The target is a DUF3347 domain-containing protein from Marivirga.

Target sequence: MRIQILTVAVCLTSILFSSCNTQSSEQKSETAVDSEVSVTDDGAQNLKAGTVSKEQLEGMLSAYFNIKNALVDTHAENAKSATNELIKHISDGMHSIQEVAKKIQERETIDQIREDFEVLSQDIYKLIKENPEVEKETVYKQYCPMALDNKGAFWLSNQEEIKNPYFGNKMLKCGKVQEKL

Starting nanobody binder, numbered sequentially along its chain: DVQLVESGGGLVQAGGSLRVSCAASGRTFGILGMGWFRQAPGKEREFVAAIVWKDGDTYYADSVKGRFTISRDSAKNTVYLQMNSLKPEDTAVYYCAAYRRRRRGSSYYGGLELYWGQGTQVTVSS

Co-folded model of the target and the binder:
């Protein structure tokens, strides 16, 4: 009756928010963004069409691993410095990677950087999977079930040894190899 | 808060076995896992083993893998470390740890807090 009616009436606000596509002005704007995203996105193609050369991938992975190692050591400033290096290798069409890298630079705490690092890890993993023909060193996809408030998260490493970047020394060995790339 | 009480330490000959236990009490809500660390004289505290509540997965330092087994009594807030094939270099104070979700302000990711027991001495003689 009281709050429950307001929650159920959320269908009215929720249809504006969830099911009413036209009222989602953000969807109209995002349709335009979709158009731009389609341009840059042939995202897979922007990653691919961003001409992911062996040299570019090597530079991005090297910087990514430096971010990971800084987070293993719980060094927020070193993580940001390595993120600046990553940015040097990003093509104009790599919007998701660029966005998360900018977010990392704005973060105030190591834990916030670790949240963004999970998103970055997903983006780099997708880049690798979409460019299987590009030669690279062996990369391991590693996973810890306690990461991200117990939801689980993965990261990438050039070492098979587990050193957890989400927890550092608090739970350094939390991880297992899920995939060899 | 969380109280961790270790027991079962002692003196044992090389090649022998020992089991230590740790009981958690108090505010145990939010514990995501428990584990063991150890500290030898003049050295830093190092990870030994952990067990995670979510999946029951276990993790070990390389130096103890195959010799030590961590387990949990799900009916109690207790973990055990079975230590087999003990070596003099296993001599240390063994600390129980509990991994608890950190409370914090507006951050999405709160990290972990570690709670420590007082430790139990394990001495392995030649």
């Amino acid at each position: 009756m009281r709050i429950q009616i307001l929650t159920v009436a959320v269908c009215l606000t929720s249809i504006l928010f969830s099911s009413c596509n036209t009222q989602s002005s953000e969807q109209k704007s995002e349709t335009a963004v979709d158009s731009e995203v389609s341009v840059t996105d042939d995202g897979a193609q922007n990653l691919k069409a961003g001409t992911v050369s062996k040299e570019q991938l090597e530079g991005m992975l090297s910087a990514y691993f430096n971010i990971k190692n800084a987070l293993v050591d719980t060094h927020a400033e070193n993580a940001k410095s390595a993120t600046n290096e990553l940015i040097k290798h990003i093509s104009d069409g790599m919007h998701s990677i660029q966005e998360v890298a900018k977010k990392i630079q704005e973060r105030e705490t190591i834990d916030q950087i670790r949240e963004d690092f999970e998103v970055l890890s997903q983006d780099i993993y997708k880049l690798i999977k979409e460019n299987p023909e590009v030669e690279k060193e062996t990369v391991y996809k590693q996973y810890c079930p306690m990461a991200l408030d117990n939801k689980g998260a993965f990261w990438l490493s050039n070492q098979e040894e587990i050193k957890n970047p989400y927890f550092g020394n608090k739970m350094l060995k939390c991880g297992k190899v899920q995939e060899k790339l | 808060d969380v109280q961790l009480v270790e027991s079962g330490g002692g003196l044992v000959q090389a090649g022998g076995s020992l089991r230590v236990s740790c009981a958690a009490s108090g505010r145990t809500f939010g514990i995501l896992g428990m584990g063991w660390f150890r500290q030898a004289p003049g050295k830093e505290r190092e990870f030994v083993a952990a067990i995670v509540w979510k999946d029951g997965d276990t993790y070990y330092a390389d130096s103890v893998k195959g010799r030590f087994t961590i387990s949990r009594d799900s009916a109690k807030n207790t973990v055990y470390l079975q230590m087999n094939s003990l070596k003099p270099e296993d001599t240390a104070v063994y600390y129980c740890a509990a991994y608890r979700r950190r409370r914090r302000g507006s951050s999405y990711y709160g990290g972990l807090e570690l709670y420590w027991g007082q430790g139990t001495q394990v001495t392995v003689s030649s």

All structures and outcomes here are predictions from a structural model, plausible but not verified by experiment.

## Round 1: Arg102

The model estimates that changing the binder's Arg102 to Trp diminishes binding relative to the parent sequence, the best design so far. In the parent, this CDR3 arginine forms a salt bridge with the target's Asp111, although it also lies near the like-charged Lys170. The variant has no reliable pose, so its contacts are unknown. Tryptophan removes both the attraction and the repulsion, which suggests that the salt bridge matters more, or that the bulky ring fits poorly. Arg102 stays.

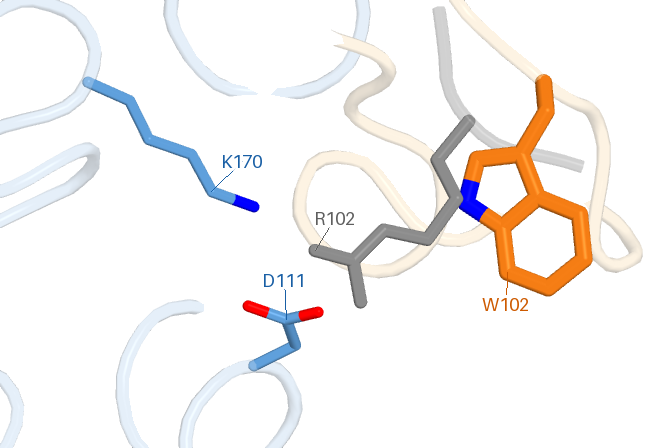
Arg102 to Trp, overlaid on the parent's pose near target Asp111 and Lys170, with the old side chain gray, the new one orange and target residues blue. Each close-up shows one of several predicted models, with close polar atoms joined by dashes; the text counts only contacts that most of the models share.

## Round 2: Tyr99

The binder with Tyr99 to His is predicted to bind far less avidly than the parent sequence. Tyr99, in CDR3, rests against the target's Met146 and Met171, and with histidine the model cannot place the binder confidently. Methionine's flexible, sulfur-containing side chain sits well against aromatic rings. Histidine is aromatic too, but probably too small and polar to cover this patch. The tyrosine is kept.

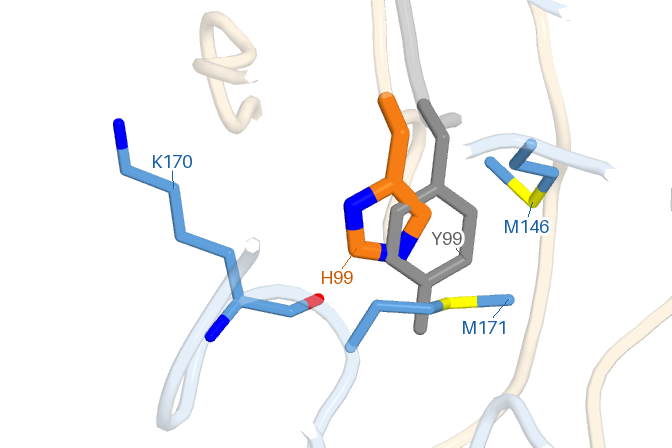
Tyr99 to His, beside target Met146, Lys170 and Met171.

## Round 3: Ala50, Tyr108 and Leu112

For the variant combining Ala50 to Trp, Tyr108 to Gln and Leu112 to Phe, the modelled interface binds far worse. In the parent sequence, CDR2's Ala50 touches the target's Met171, while CDR3's Tyr108 lies against target Glu115. The binder's Leu112 meets target Phe167 and hydrogen bonds through its backbone to Lys170. No dependable pose emerges. The two enlarged side chains may crowd the interface, but no single mutation can be blamed, and all are dropped.

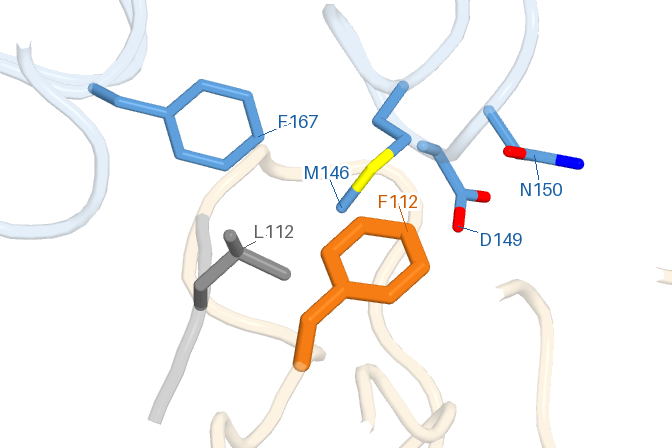
Leu112 to Phe, with target Met146, Asp149, Asn150 and Phe167.

## Round 4: Tyr59, Tyr108 and Gly111

The variant carrying Tyr59 to Leu, Tyr108 to Asn and Gly111 to Ser shows greatly reduced predicted binding. In the parent sequence, CDR2's Tyr59 lies across the target's Lys173, Cys174 and Gly175, Tyr108 meets target Glu115, and Gly111 makes no consistent contact. The variant's placement is uncertain. Two contacting rings disappear together, and serine could restrict the CDR3 backbone, so this round alone cannot identify the cause. The parent stands.

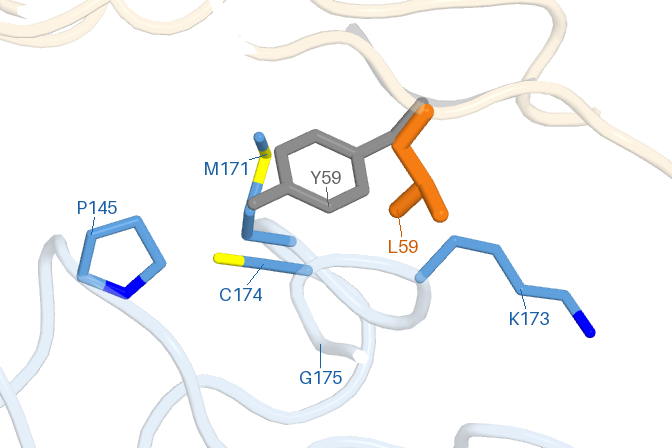
Tyr59 to Leu, overlaid on the parent's pose by target Met171, Lys173, Cys174 and Gly175.

## Round 5: Tyr59

Incorporating Tyr59 to Leu alone is expected to reduce affinity sharply. The model again finds no trustworthy pose, so this mutation could account for the previous result by itself. Leucine is hydrophobic, but shorter than tyrosine and branched. The target loop from Lys173 to Gly175 appears to suit a broad, flat ring that can lie along its backbone and the lysine's carbon chain. Tyr59 remains.

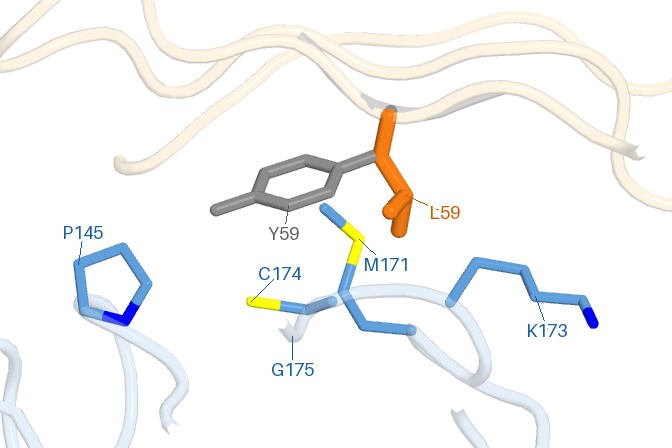
Tyr59 to Leu as a single mutation, superposed on the parent's pose near target Lys173, Cys174 and Gly175.

## Round 6: Leu114

Judged against the parent sequence, Leu114 to Trp confers greatly diminished predicted binding. This CDR3 leucine leans on the target's Lys170, whose side chain offers a nonpolar stretch below its charged tip. With tryptophan, no binding arrangement is well supported. The rigid double ring may need more room than the site provides, so the leucine stays.

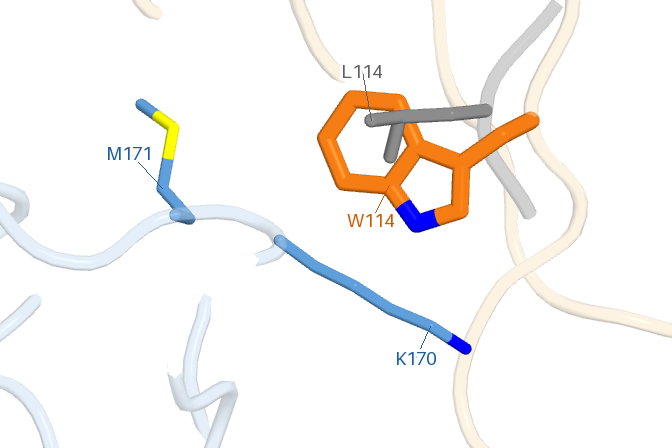
Leu114 to Trp, overlaid on the parent's pose beside target Lys170 and Met171.

## Round 7: Leu32, Asp55 and Tyr99

The model estimates that Leu32 to Gln, Asp55 to Leu and Tyr99 to Ala together diminish binding severely. In the parent sequence, CDR1's Leu32 contacts the target's Met146 and Asn150, CDR2's Asp55 only grazes target Pro145, and Tyr99 covers the two target methionines. The variant cannot be placed reliably. Two nonpolar partners of Met146 become polar or tiny at once, a plausible cause in light of round 2, though the effects are not separated. None is retained.

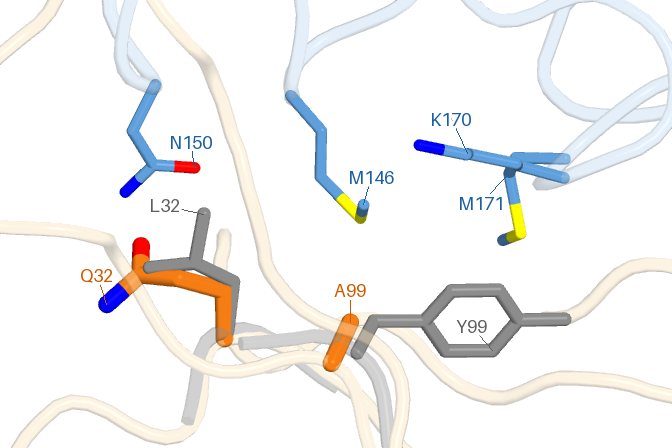
Tyr99 to Ala and Leu32 to Gln, superposed on the parent's pose around target Met146, Asn150 and Met171.

## Round 8: Leu32, Val52 and Tyr109

The binder with Leu32 to Lys, Val52 to Asp and Tyr109 to Arg should, by the model, bind far less avidly than the parent sequence. Leu32 and CDR2's Val52 both touch the target's Met146, while CDR3's Tyr109 contacts target Asp111, Glu115 and Leu148. No convincing pose results. Burying charges against a methionine costs them their surrounding water, which could outweigh any attraction between the new arginine and the target's acids. Individual effects remain unknown, and the parent is unchanged.

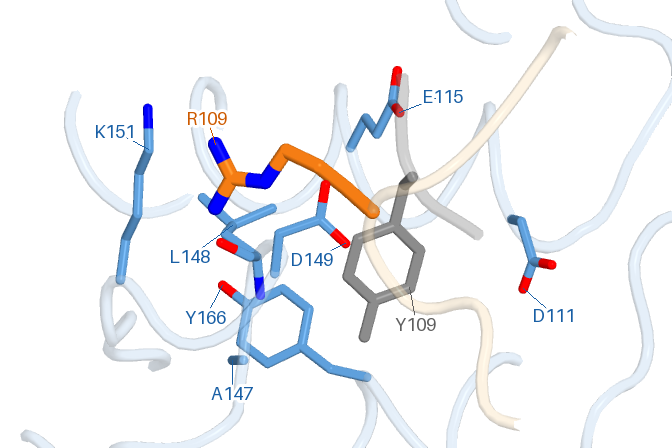
Tyr109 to Arg, overlaid on the parent's pose near target Asp111, Glu115 and Leu148.

## Round 9: Tyr99

For the Tyr99 to Val variant, the interface is predicted to bind far worse. The parent's contacts with target Met146 and Met171 give way to an unresolved pose. Histidine offered aromaticity and valine offers hydrophobicity, yet neither substitutes for tyrosine. Both are smaller and lack its hydroxyl, so reach is the likely common factor. Tyr99 is kept.

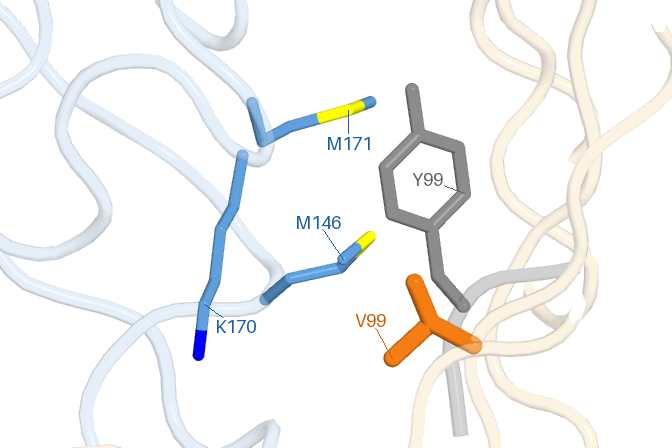
Tyr99 to Val, superposed on the parent's pose by target Met146, Lys170 and Met171.

## Round 10: Arg102, Tyr109 and Leu114

The variant with Arg102 to Asn, Tyr109 to Phe and Leu114 to Phe shows much weaker modelled binding and cannot be positioned with confidence. Asparagine cannot keep the salt bridge to the target's Asp111, and a ring again replaces the leucine against target Lys170, echoing rounds 1 and 6. Position 109, which meets target Asp111, Glu115 and Leu148 in the parent sequence, loses only a hydroxyl. The blame cannot be divided, and all three are discarded.

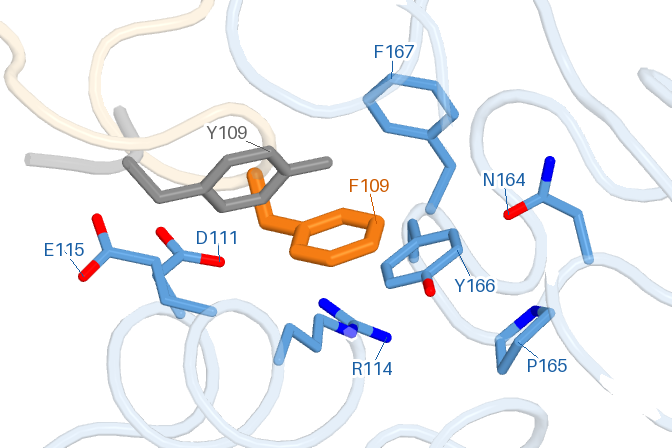
Tyr109 to Phe, overlaid on the parent's pose near target Asp111, Glu115, Tyr166 and Phe167.

## Round 11: Arg101, Tyr109 and Gly110

Incorporating Arg101 to Pro, Tyr109 to Glu and Gly110 to Met, all in CDR3, is predicted to boost affinity. The binder shifts on the target. Gly110 only brushed the target's Asp111 and Asp149, whereas Met110 nestles among target Arg114, Glu115 and Glu118 on a helix and Ala147, Leu148 and Tyr166 in loops. Its backbone also hydrogen bonds to Glu115. A long, flexible, nonpolar side chain can mold itself to such a mixed surface.

There are apparent costs. Pro101 still touches target Asp149 but loses the arginine's hydrogen bond to that residue's backbone. Glu109 gives up the tyrosine's packing and sits near the like-charged Asp111 of the target. Met110 is the most plausible source of the gain, but it is not tested alone. All three mutations enter the new parent sequence.

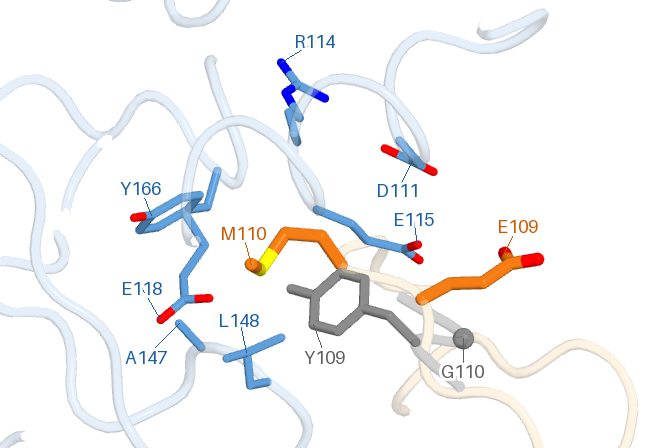
Gly110 to Met and Tyr109 to Glu, with the old binder laid onto the new pose, among target Asp111, Arg114, Glu115, Glu118, Leu148 and Tyr166.

## Round 12: Val52

Judged against the new parent sequence, Val52 to Leu confers improved predicted binding. Both side chains rest on the target's Met146, so the contacts alone do not explain the gain. Leucine's extra carbon may fill the space beside the methionine more snugly while keeping it nonpolar. Leu52 joins the parent sequence.

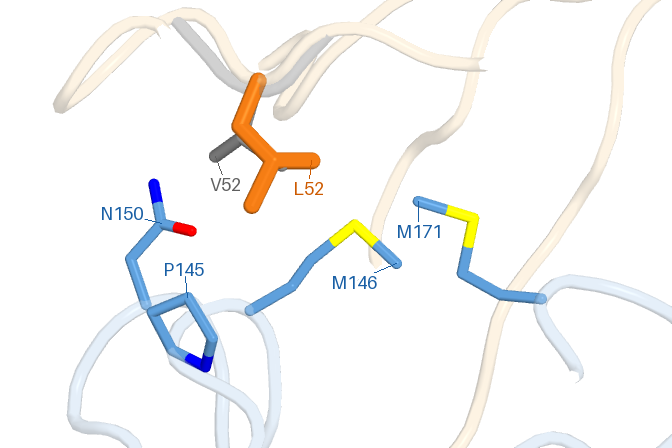
Val52 to Leu, beside target Pro145, Met146, Asn150 and Met171.

## Round 13: Tyr59, Pro101 and Tyr108

The model estimates that Tyr59 to Glu, Pro101 to Glu and Tyr108 to Phe together diminish binding greatly. In the current parent sequence, Tyr59 covers the target's Met171, Lys173 and Cys174, Pro101 touches target Asp149, and Tyr108 lies against target Gln112 and hydrogen bonds to it. The variant has no credible pose. It loses the ring at 59, brings an acid toward Asp149 and removes the hydroxyl at 108. Any of these could hurt, and none is carried forward.

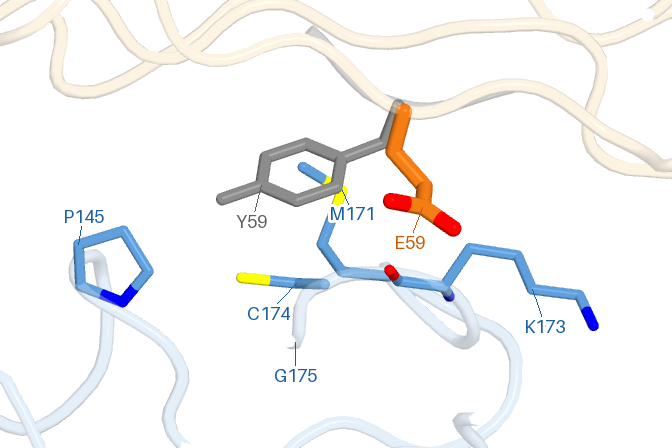
Tyr59 to Glu, overlaid on the parent's pose by target Met171, Lys173 and Cys174.

## Round 14: Pro101

The binder with Pro101 to Tyr is expected to bind far less avidly than the parent sequence. Locally, the tyrosine adds contacts with the target's Leu148 and Phe167 while keeping Asp149. Elsewhere, however, the binder's framework Phe47 loses target Lys173, and its Arg102 loses the salt bridge to target Asp111, along with its unfavorable proximity to Lys170. Accommodating the ring, or giving up proline's rigidity, may displace other parts of the binder. A residue can gain contacts while the whole interface suffers, and Pro101 stays.

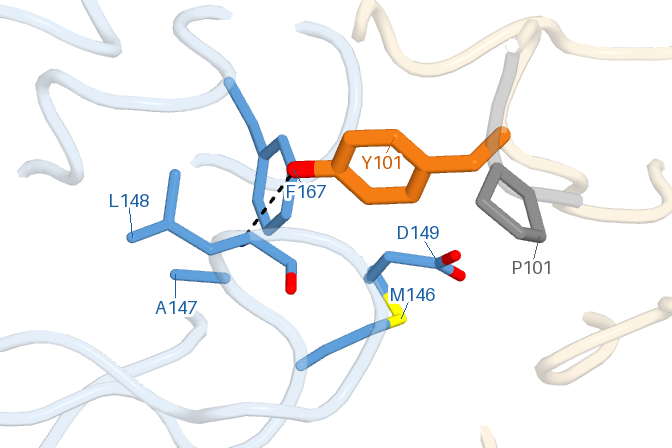
Pro101 to Tyr, with target Leu148, Asp149 and Phe167.

## Round 15: Glu109

For the Glu109 to Asn variant, the modelled interface binds about the same. In the current parent sequence, Glu109 rests on the target's Leu148 and forms a salt bridge with Lys151. Asparagine keeps the Leu148 contact and trades the salt bridge for backbone hydrogen bonds with target Glu115, Leu148 and Asp149. The exchange appears roughly even, suggesting that the charge is dispensable. With no clear gain, Glu109 is retained.

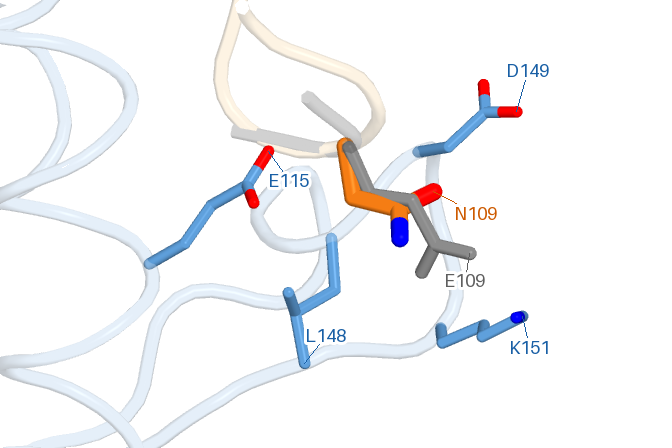
Glu109 to Asn, near target Glu115, Leu148, Asp149 and Lys151.

## Round 16: Tyr59, Leu112 and Leu114

The variant with Tyr59 to Leu, Leu112 to Pro and Leu114 to Arg shows greatly reduced predicted binding, with no settled pose. Leucine at 59 was already costly alone in round 5. Leu112 contacts the target's Met146 and Phe167 and makes a backbone hydrogen bond to Lys170, which proline could disrupt because it constrains the chain and lacks an amide hydrogen. Arginine at 114 would put a positive charge where leucine meets that same lysine. These possibilities are not separated, and the parent sequence stands.

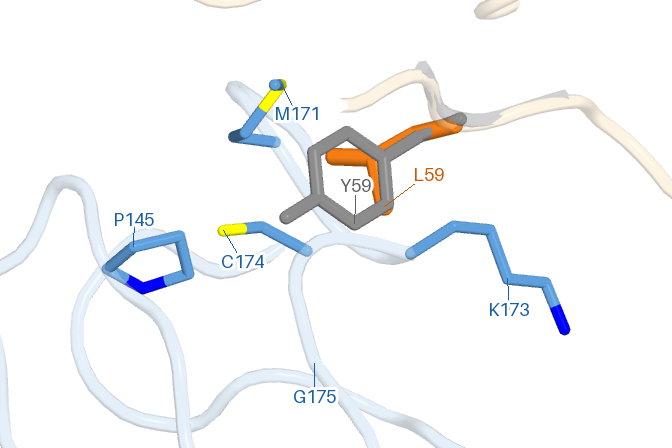
Tyr59 to Leu, superposed on the parent's pose near target Met171, Lys173 and Cys174.

## The resulting design

The best design is the parent sequence from round 12, carrying Val52 to Leu, Arg101 to Pro, Tyr109 to Glu and Gly110 to Met. It is predicted to bind far better than the starting nanobody, although the model is only moderately confident in its interface.

Final sequence: DVQLVESGGGLVQAGGSLRVSCAASGRTFGILGMGWFRQAPGKEREFVAAILWKDGDTYYADSVKGRFTISRDSAKNTVYLQMNSLKPEDTAVYYCAAYRPRRRGSSYEMGLELYWGQGTQVTVSS

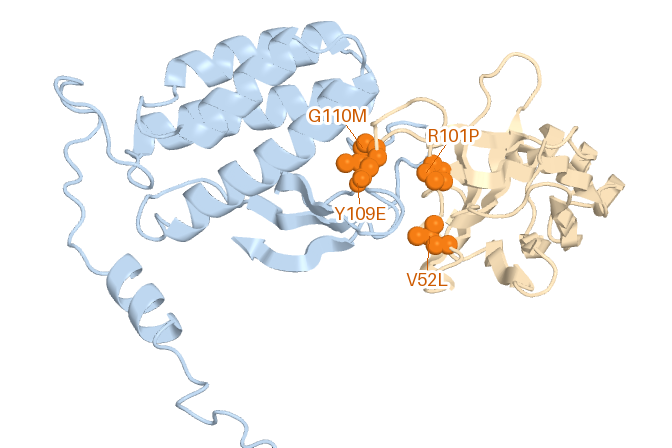
The whole final complex, with the target pale blue, the binder pale orange and the side chains that differ from the start as orange spheres.

## What this target wants

The predictions favor nonpolar cover for the target's Met146 and Met171. The binder supplies it through Leu32, Phe47, Ala50, Leu52, Tyr59, Tyr99 and Leu112. The clearest preferences are for tyrosine at 99, whose hydrogen bond to the backbone of target Lys170 appears in the final design, and tyrosine at 59, which extends onto target Lys173 and Cys174. At 52, leucine is favored over valine.

Toward the target's helix, the predictions favor Arg102 paired with target Asp111. They also favor the CDR3 combination that includes Pro101 and places Met110 between that helix and target Leu148 and Tyr166. Binder position 109 accepts glutamate or asparagine about equally.

The model argues against smaller side chains at binder positions 59 and 99, tyrosine at 101, and tryptophan at 102 or 114. Polar or charged groups facing target Met146, and replacements for the binder's Leu112, also look risky, though that evidence comes only from combined mutations.